Target, BFN domain-containing protein: MDHEAEIRGIGISWCESGMATPVVLLTAKDRYVPIFISPDQAQSIQFELQGERSTRPLTHDLLLEIITELGGALDKIIVDDLSGGTFYAKIHLQRYIDGNSHPFAFDARPSDAIALAVRADCPILLSESVLDAAGQSIGDFILQEFGSTGWE

Starting minibinder: MSEEELDDRVAEIMAQVRLALKKNVFLEIKFPLENKELGEKLIEAAGDDEEIKAKVKQGYEVILAIVEEKEEDGKRRRYVALLARKLKQ

Co-folded model of the target and the binder:
């Protein structure tokens, strides 16, 4: 079963290699899933989330414009597989031709799918298999306000 | 915020991050995101931090992220979140 997710935030992950890797945090069912992304994709997602806009279109803006001009509308995106440490996603859209709706699903990197979903304001989903494999309980984290007594 | 005040706030936050990591306590640290420079300085400081490096060498994945929450008043606030877990072997 697929679960509706929200973007909690964007950050940096450090791992055994010592390489800092950009990450987007998705949350669903009181769990979070860190999904690794490229630096360019982190910037694109962050610009849209912050409400800041480039003076020229980003690649994801152009892609959404092309989809729309060809009669398409995004339904949802799903992060639906994790294999070999790599997340996979699908973009689901409908294309309307002569009053008829035709469904399409495209394989995509999660970063590209998420960037489109944020722009189109369509649902972002996590499959149950991804949530089971990579989900972490939010209850393992304690929120603390900077400069307050609310920490520890 | 002056450069000096930013450096003091970064040092304070990083001290709390290091303490949490030493205790193996998973925490989200919150601060108002009214200053992008503070967030940038924190990420830079975390990249050079010896306790984070030590935890990574022990097999931990450490994440430092800017997160957003919707408050009861309808406003969205941004926070710094520390997430750490030991990767399974």

All structures and binding effects described here were computed rather than measured.

## Round 1: V62I

V62I ranked level with the starting design, which remained the baseline. Both residues, on binder strand 2, hydrogen-bonded to target W14 through the backbone, a bond that needs no particular side chain. Binder F26 lost its contacts with target F141 and I142 at no apparent cost.

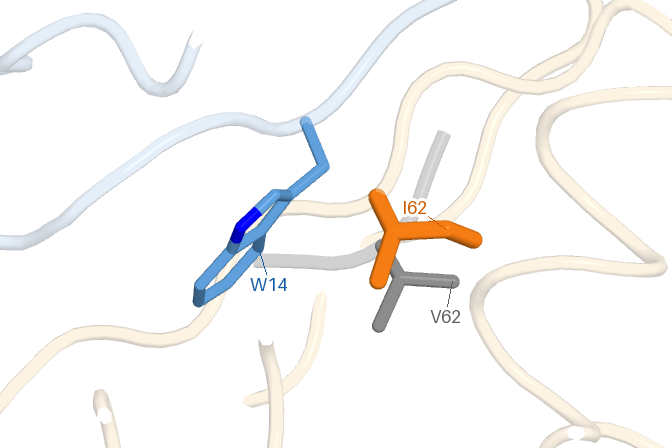
V62I beside target W14, with the old side chain gray, the new one orange and target residues blue. In every panel, a dashed line is a polar contact in that particular model; the text follows the consensus of the predictions, so the two can differ.

## Round 2: K30I

With K30I, the modelled interaction was essentially unchanged. This loop residue traded packing on target E145 for packing on L143, while binder E28 lost L143 and its salt bridge to target R8. Gains and losses may have cancelled.

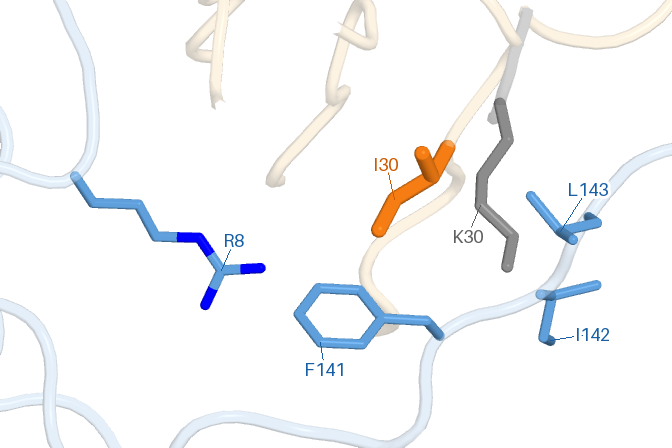
K30I near target R8 and L143, with the old binder laid onto the new pose.

## Round 3: L64S

L64S ranked far worse. On strand 2, leucine had paired its backbone with target I12 and rested against W14; with serine, no reliable binding arrangement emerged. A small polar side chain probably could not supply the hydrophobic support this pairing needed.

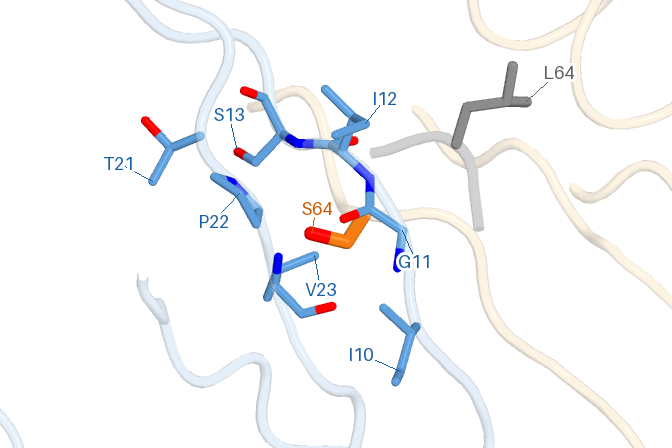
L64S near target I10, I12 and V23, with the variant laid onto the earlier pose.

## Round 4: Q16D

Q16D made little difference to predicted binding. The helix 1 glutamine had packed against and hydrogen-bonded to target W151. Aspartate lay against target F146 instead, as did binder L19, suggesting that the W151 contact was replaceable.

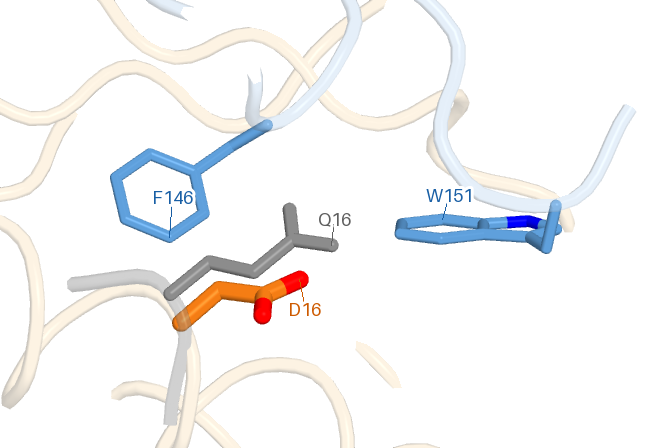
Q16D with target F146 and W151.

## Round 5: F31L

The ranking held steady with F31L. Neither hydrophobic residue kept a lasting target contact from this loop, so removing the ring took little from the interface.

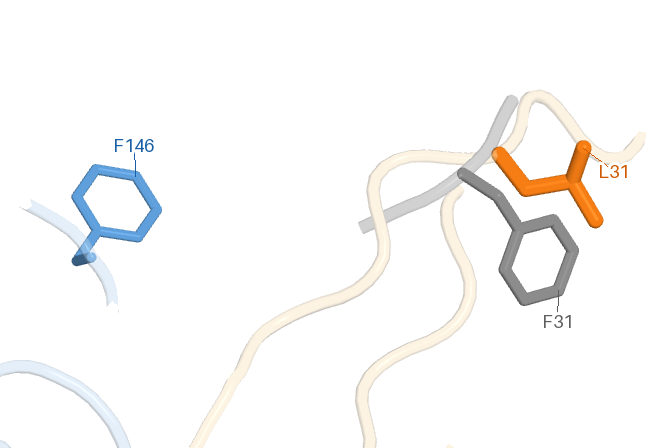
F31L with target F146.

## Round 6: K36E

K36E was expected neither to help nor to hurt. The helix 2 lysine had formed a salt bridge with target E52, whereas glutamate only grazed target Q50. That bridge apparently contributed little.

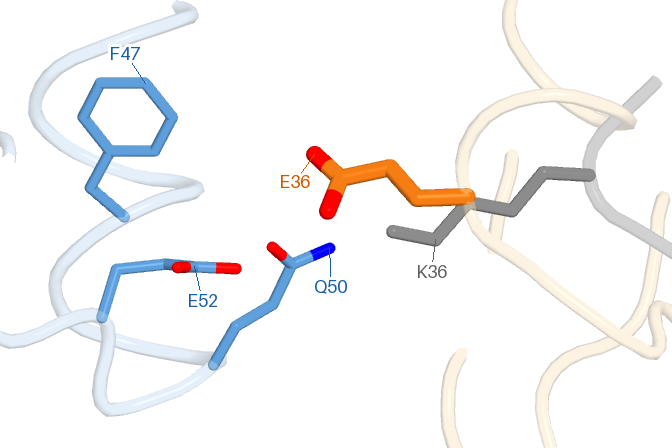
K36E with target Q50 and E52.

## Round 7: F26N and F31H

Together, F26N and F31H ranked better and became the baseline. On strand 1, F26 had packed on target F141 and paired with the I142 backbone. In a shifted pose, N26 hydrogen-bonded to the backbone of target S137 and lay against I138. Asparagine's amide suits such exposed loop backbone. Position 31 still had no stable contact, but neither mutation was tested alone, so the credit belonged to the pair.

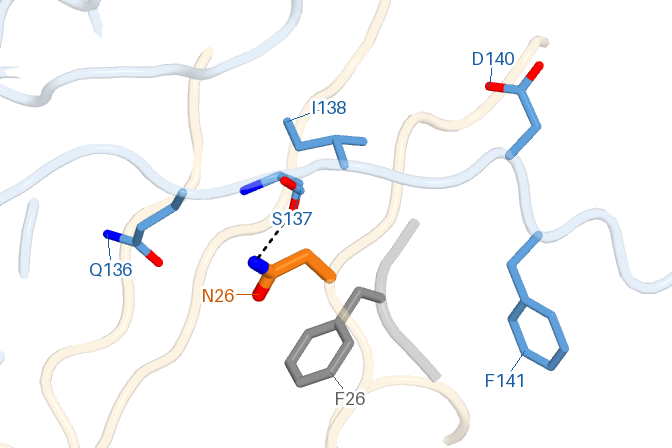
F26N with target S137, I138 and F141.

## Round 8: V56L

V56L strengthened the modelled interaction and was carried forward. This helix 3 position touched target W14 and C15 before and after. Binder I43 replaced binder I52 against W14, and binder E61 regained a hydrogen bond to target S13. The longer leucine may have improved the hydrophobic fit around the tryptophan.

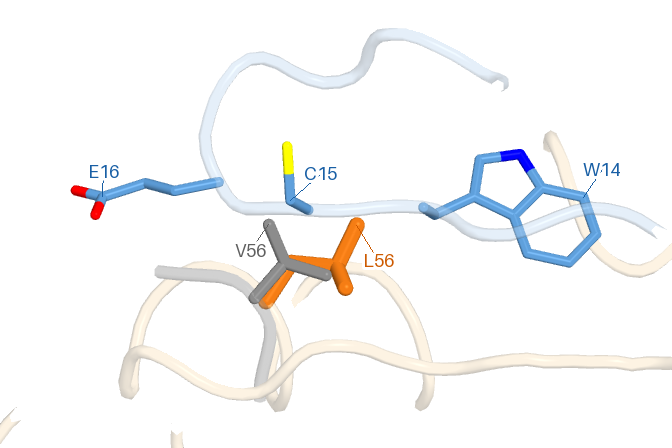
V56L with target W14 and C15.

## Round 9: H31M

H31M was expected to hurt. Methionine reached target F146, where histidine had made no lasting contact. However, the pose moved and binder N26 lost its hold on target S137, I138 and G139, which probably outweighed the new packing.

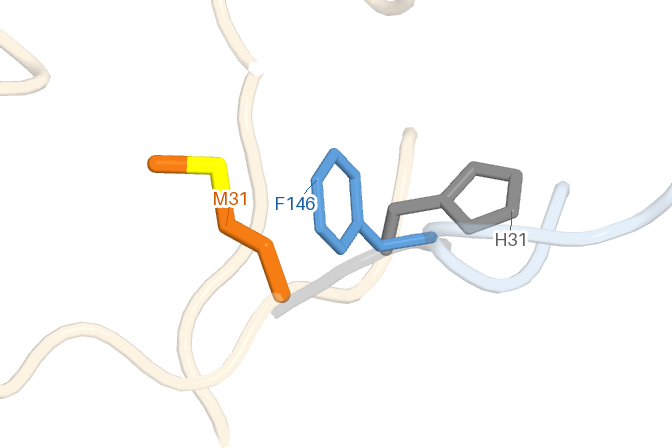
H31M near target F146, with the old binder laid onto the new pose.

## Round 10: K30I and H31E

The combination of K30I and H31E ranked far worse. Isoleucine removed a positive charge near target R8 but only brushed L143, and E31 found no steady partner. As the pose shifted, backbone hydrogen bonds from binder N26 to target G139 and binder E68 to target R8 disappeared. This round alone could not separate the two mutations.

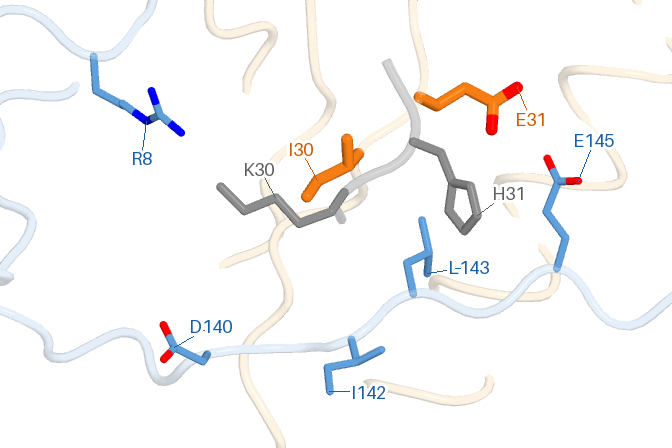
K30I and H31E with target R8, D140 and L143.

## Round 11: L83F

The modelled interaction got weaker with L83F. From strand 3, leucine had fitted among target L25, Y32, Q136 and I138. Phenylalanine kept the first two but exchanged the others for F141. The bulkier ring may have forced the accompanying pose shift, which broke binder N26's bond to target G139.

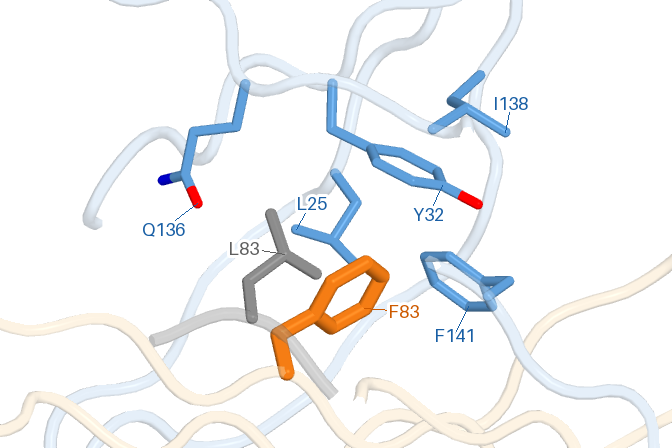
L83F among target L25, Y32, I138 and F141.

## Round 12: L19Q

L19Q was expected to hurt greatly. The helix 1 leucine had packed on target L143, whereas glutamine held no contact and the binder repositioned. Losing that nonpolar pairing was a plausible cause, and a new backbone bond from binder K30 to target Q144 did not compensate.

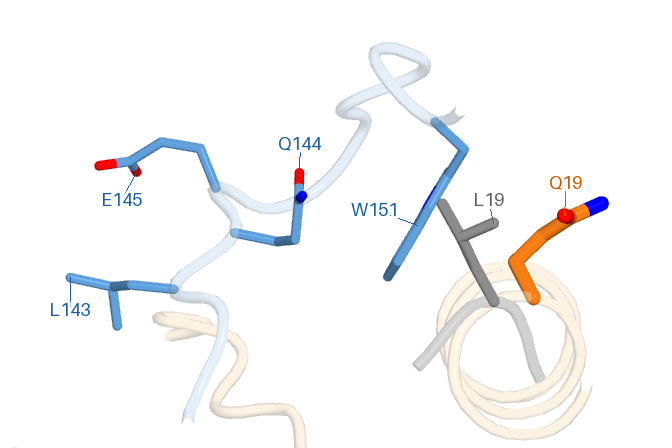
L19Q with target L143 and W151.

## Round 13: E28L

E28L ranked worse. The strand 1 glutamate had made a salt bridge to target R8 and a hydrogen bond to Y32, neither possible for a leucine side chain. Leucine packed on target Y32 and F141 and paired its backbone with I142 and Q144, but binder N26 lost its contacts. The glutamate may have helped fix the pose.

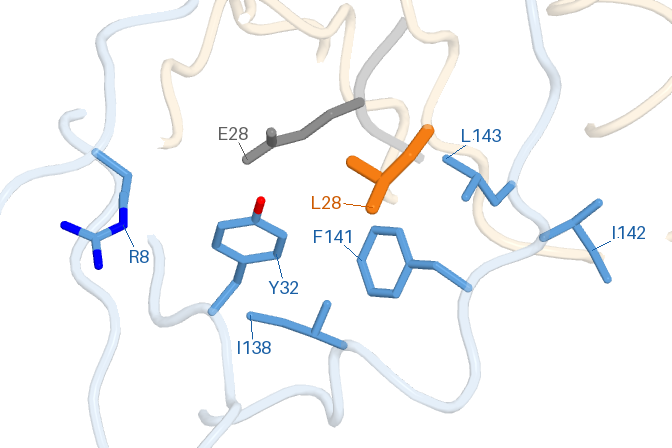
E28L with target R8, Y32 and F141.

## Round 14: H31E and E61Q

Predicted binding became much weaker with H31E and E61Q. On strand 2, E61 had hydrogen-bonded to target S13 and packed on F36; neutral glutamine only skimmed that area. E31 scarcely reached target F146. The pose moved and the same two backbone bonds broke as in round 10, casting suspicion on the shared H31E.

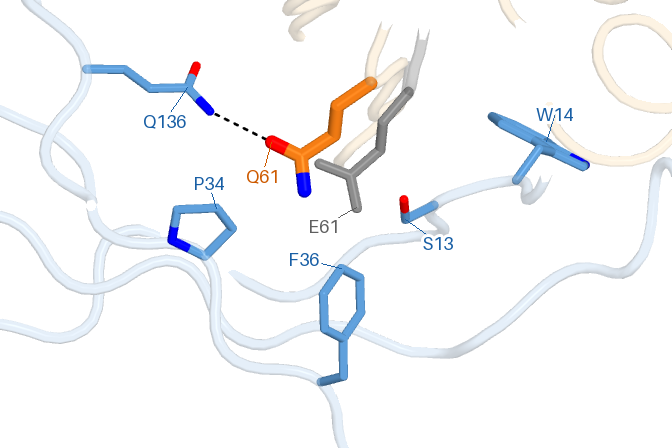
E61Q with target S13, P34 and F36.

## Round 15: N26D and A65L

N26D with A65L ranked far below the baseline. Aspartate, lacking asparagine's side-chain hydrogen-bond donor, lost the target's S137–G139 loop. On strand 2, leucine pressed against target G9, I10 and L25, where alanine had made only light contact. The pose shifted, and binder E28 and E61 lost hydrogen bonds. Either the charge or the added bulk could have been responsible.

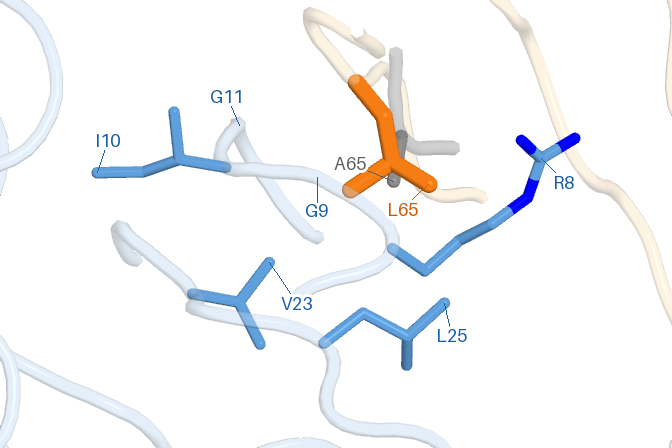
A65L with target G9, I10 and L25.

## Round 16: Y60W

Y60W weakened the modelled interaction. Both aromatic residues, on strand 2, only grazed target W14 and C15, and binder Q16 gained packing on target F146. These contacts did not explain the decline.

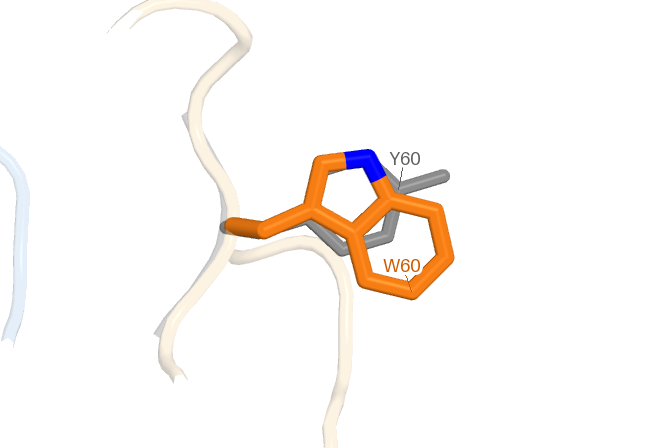
Y60W, with no target residue close enough to draw.

## Round 17: H31E

On its own, H31E ranked far worse, so it could have accounted for much of the decline in rounds 10 and 14. Neither residue held a target contact, yet binder N26 lost target I138 and G139. The effect seemed indirect, perhaps through the binder loop's shape or repulsion from the target's acidic tail.

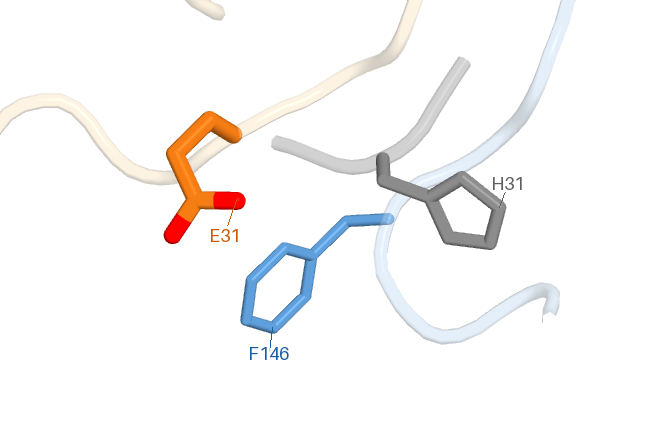
H31E near target F146, with the old binder laid onto the new pose.

## What this target wants

The best design came from round 8 and carried F26N, F31H and V56L. It ranked far better than the start, with a confidently predicted interface.

Final minibinder: MSEEELDDRVAEIMAQVRLALKKNVNLEIKHPLENKELGEKLIEAAGDDEEIKAKLKQGYEVILAIVEEKEEDGKRRRYVALLARKLKQ

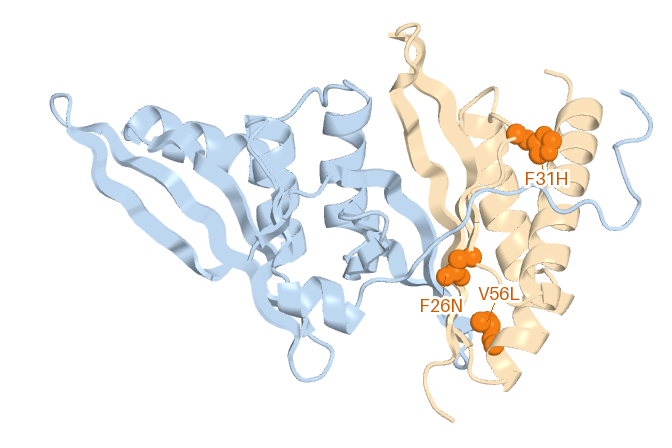
The final complex, with the target pale blue, the binder pale orange and side chains that differ from the start as orange spheres.

The predictions favor an extended strand pairing, with binder V62, L64, I66 and E68 bonded through their backbones to target W14, I12, I10 and R8. They favor hydrophobic side chains around target W14, supplied by binder I43, A46, L56 and L64. Leucine also suits binder position 19, against target L143, and position 83, against target L25 and Y32.

The favored polar contacts are binder E28 with target R8 and Y32, and binder N26 with the target's S137–G139 loop. N26 was supported only in combination with H31, but most variants that ranked below the best design lost its bond to G139.

The predictions argue against small or polar replacements for binder L64 and L19, a ring at 83, leucine at 28, tryptophan at 60, and methionine or especially glutamate at 31. Added contacts with target F146 or W151 never came with a better ranking, so the predictions favor preserving the established pose over reaching for that tail.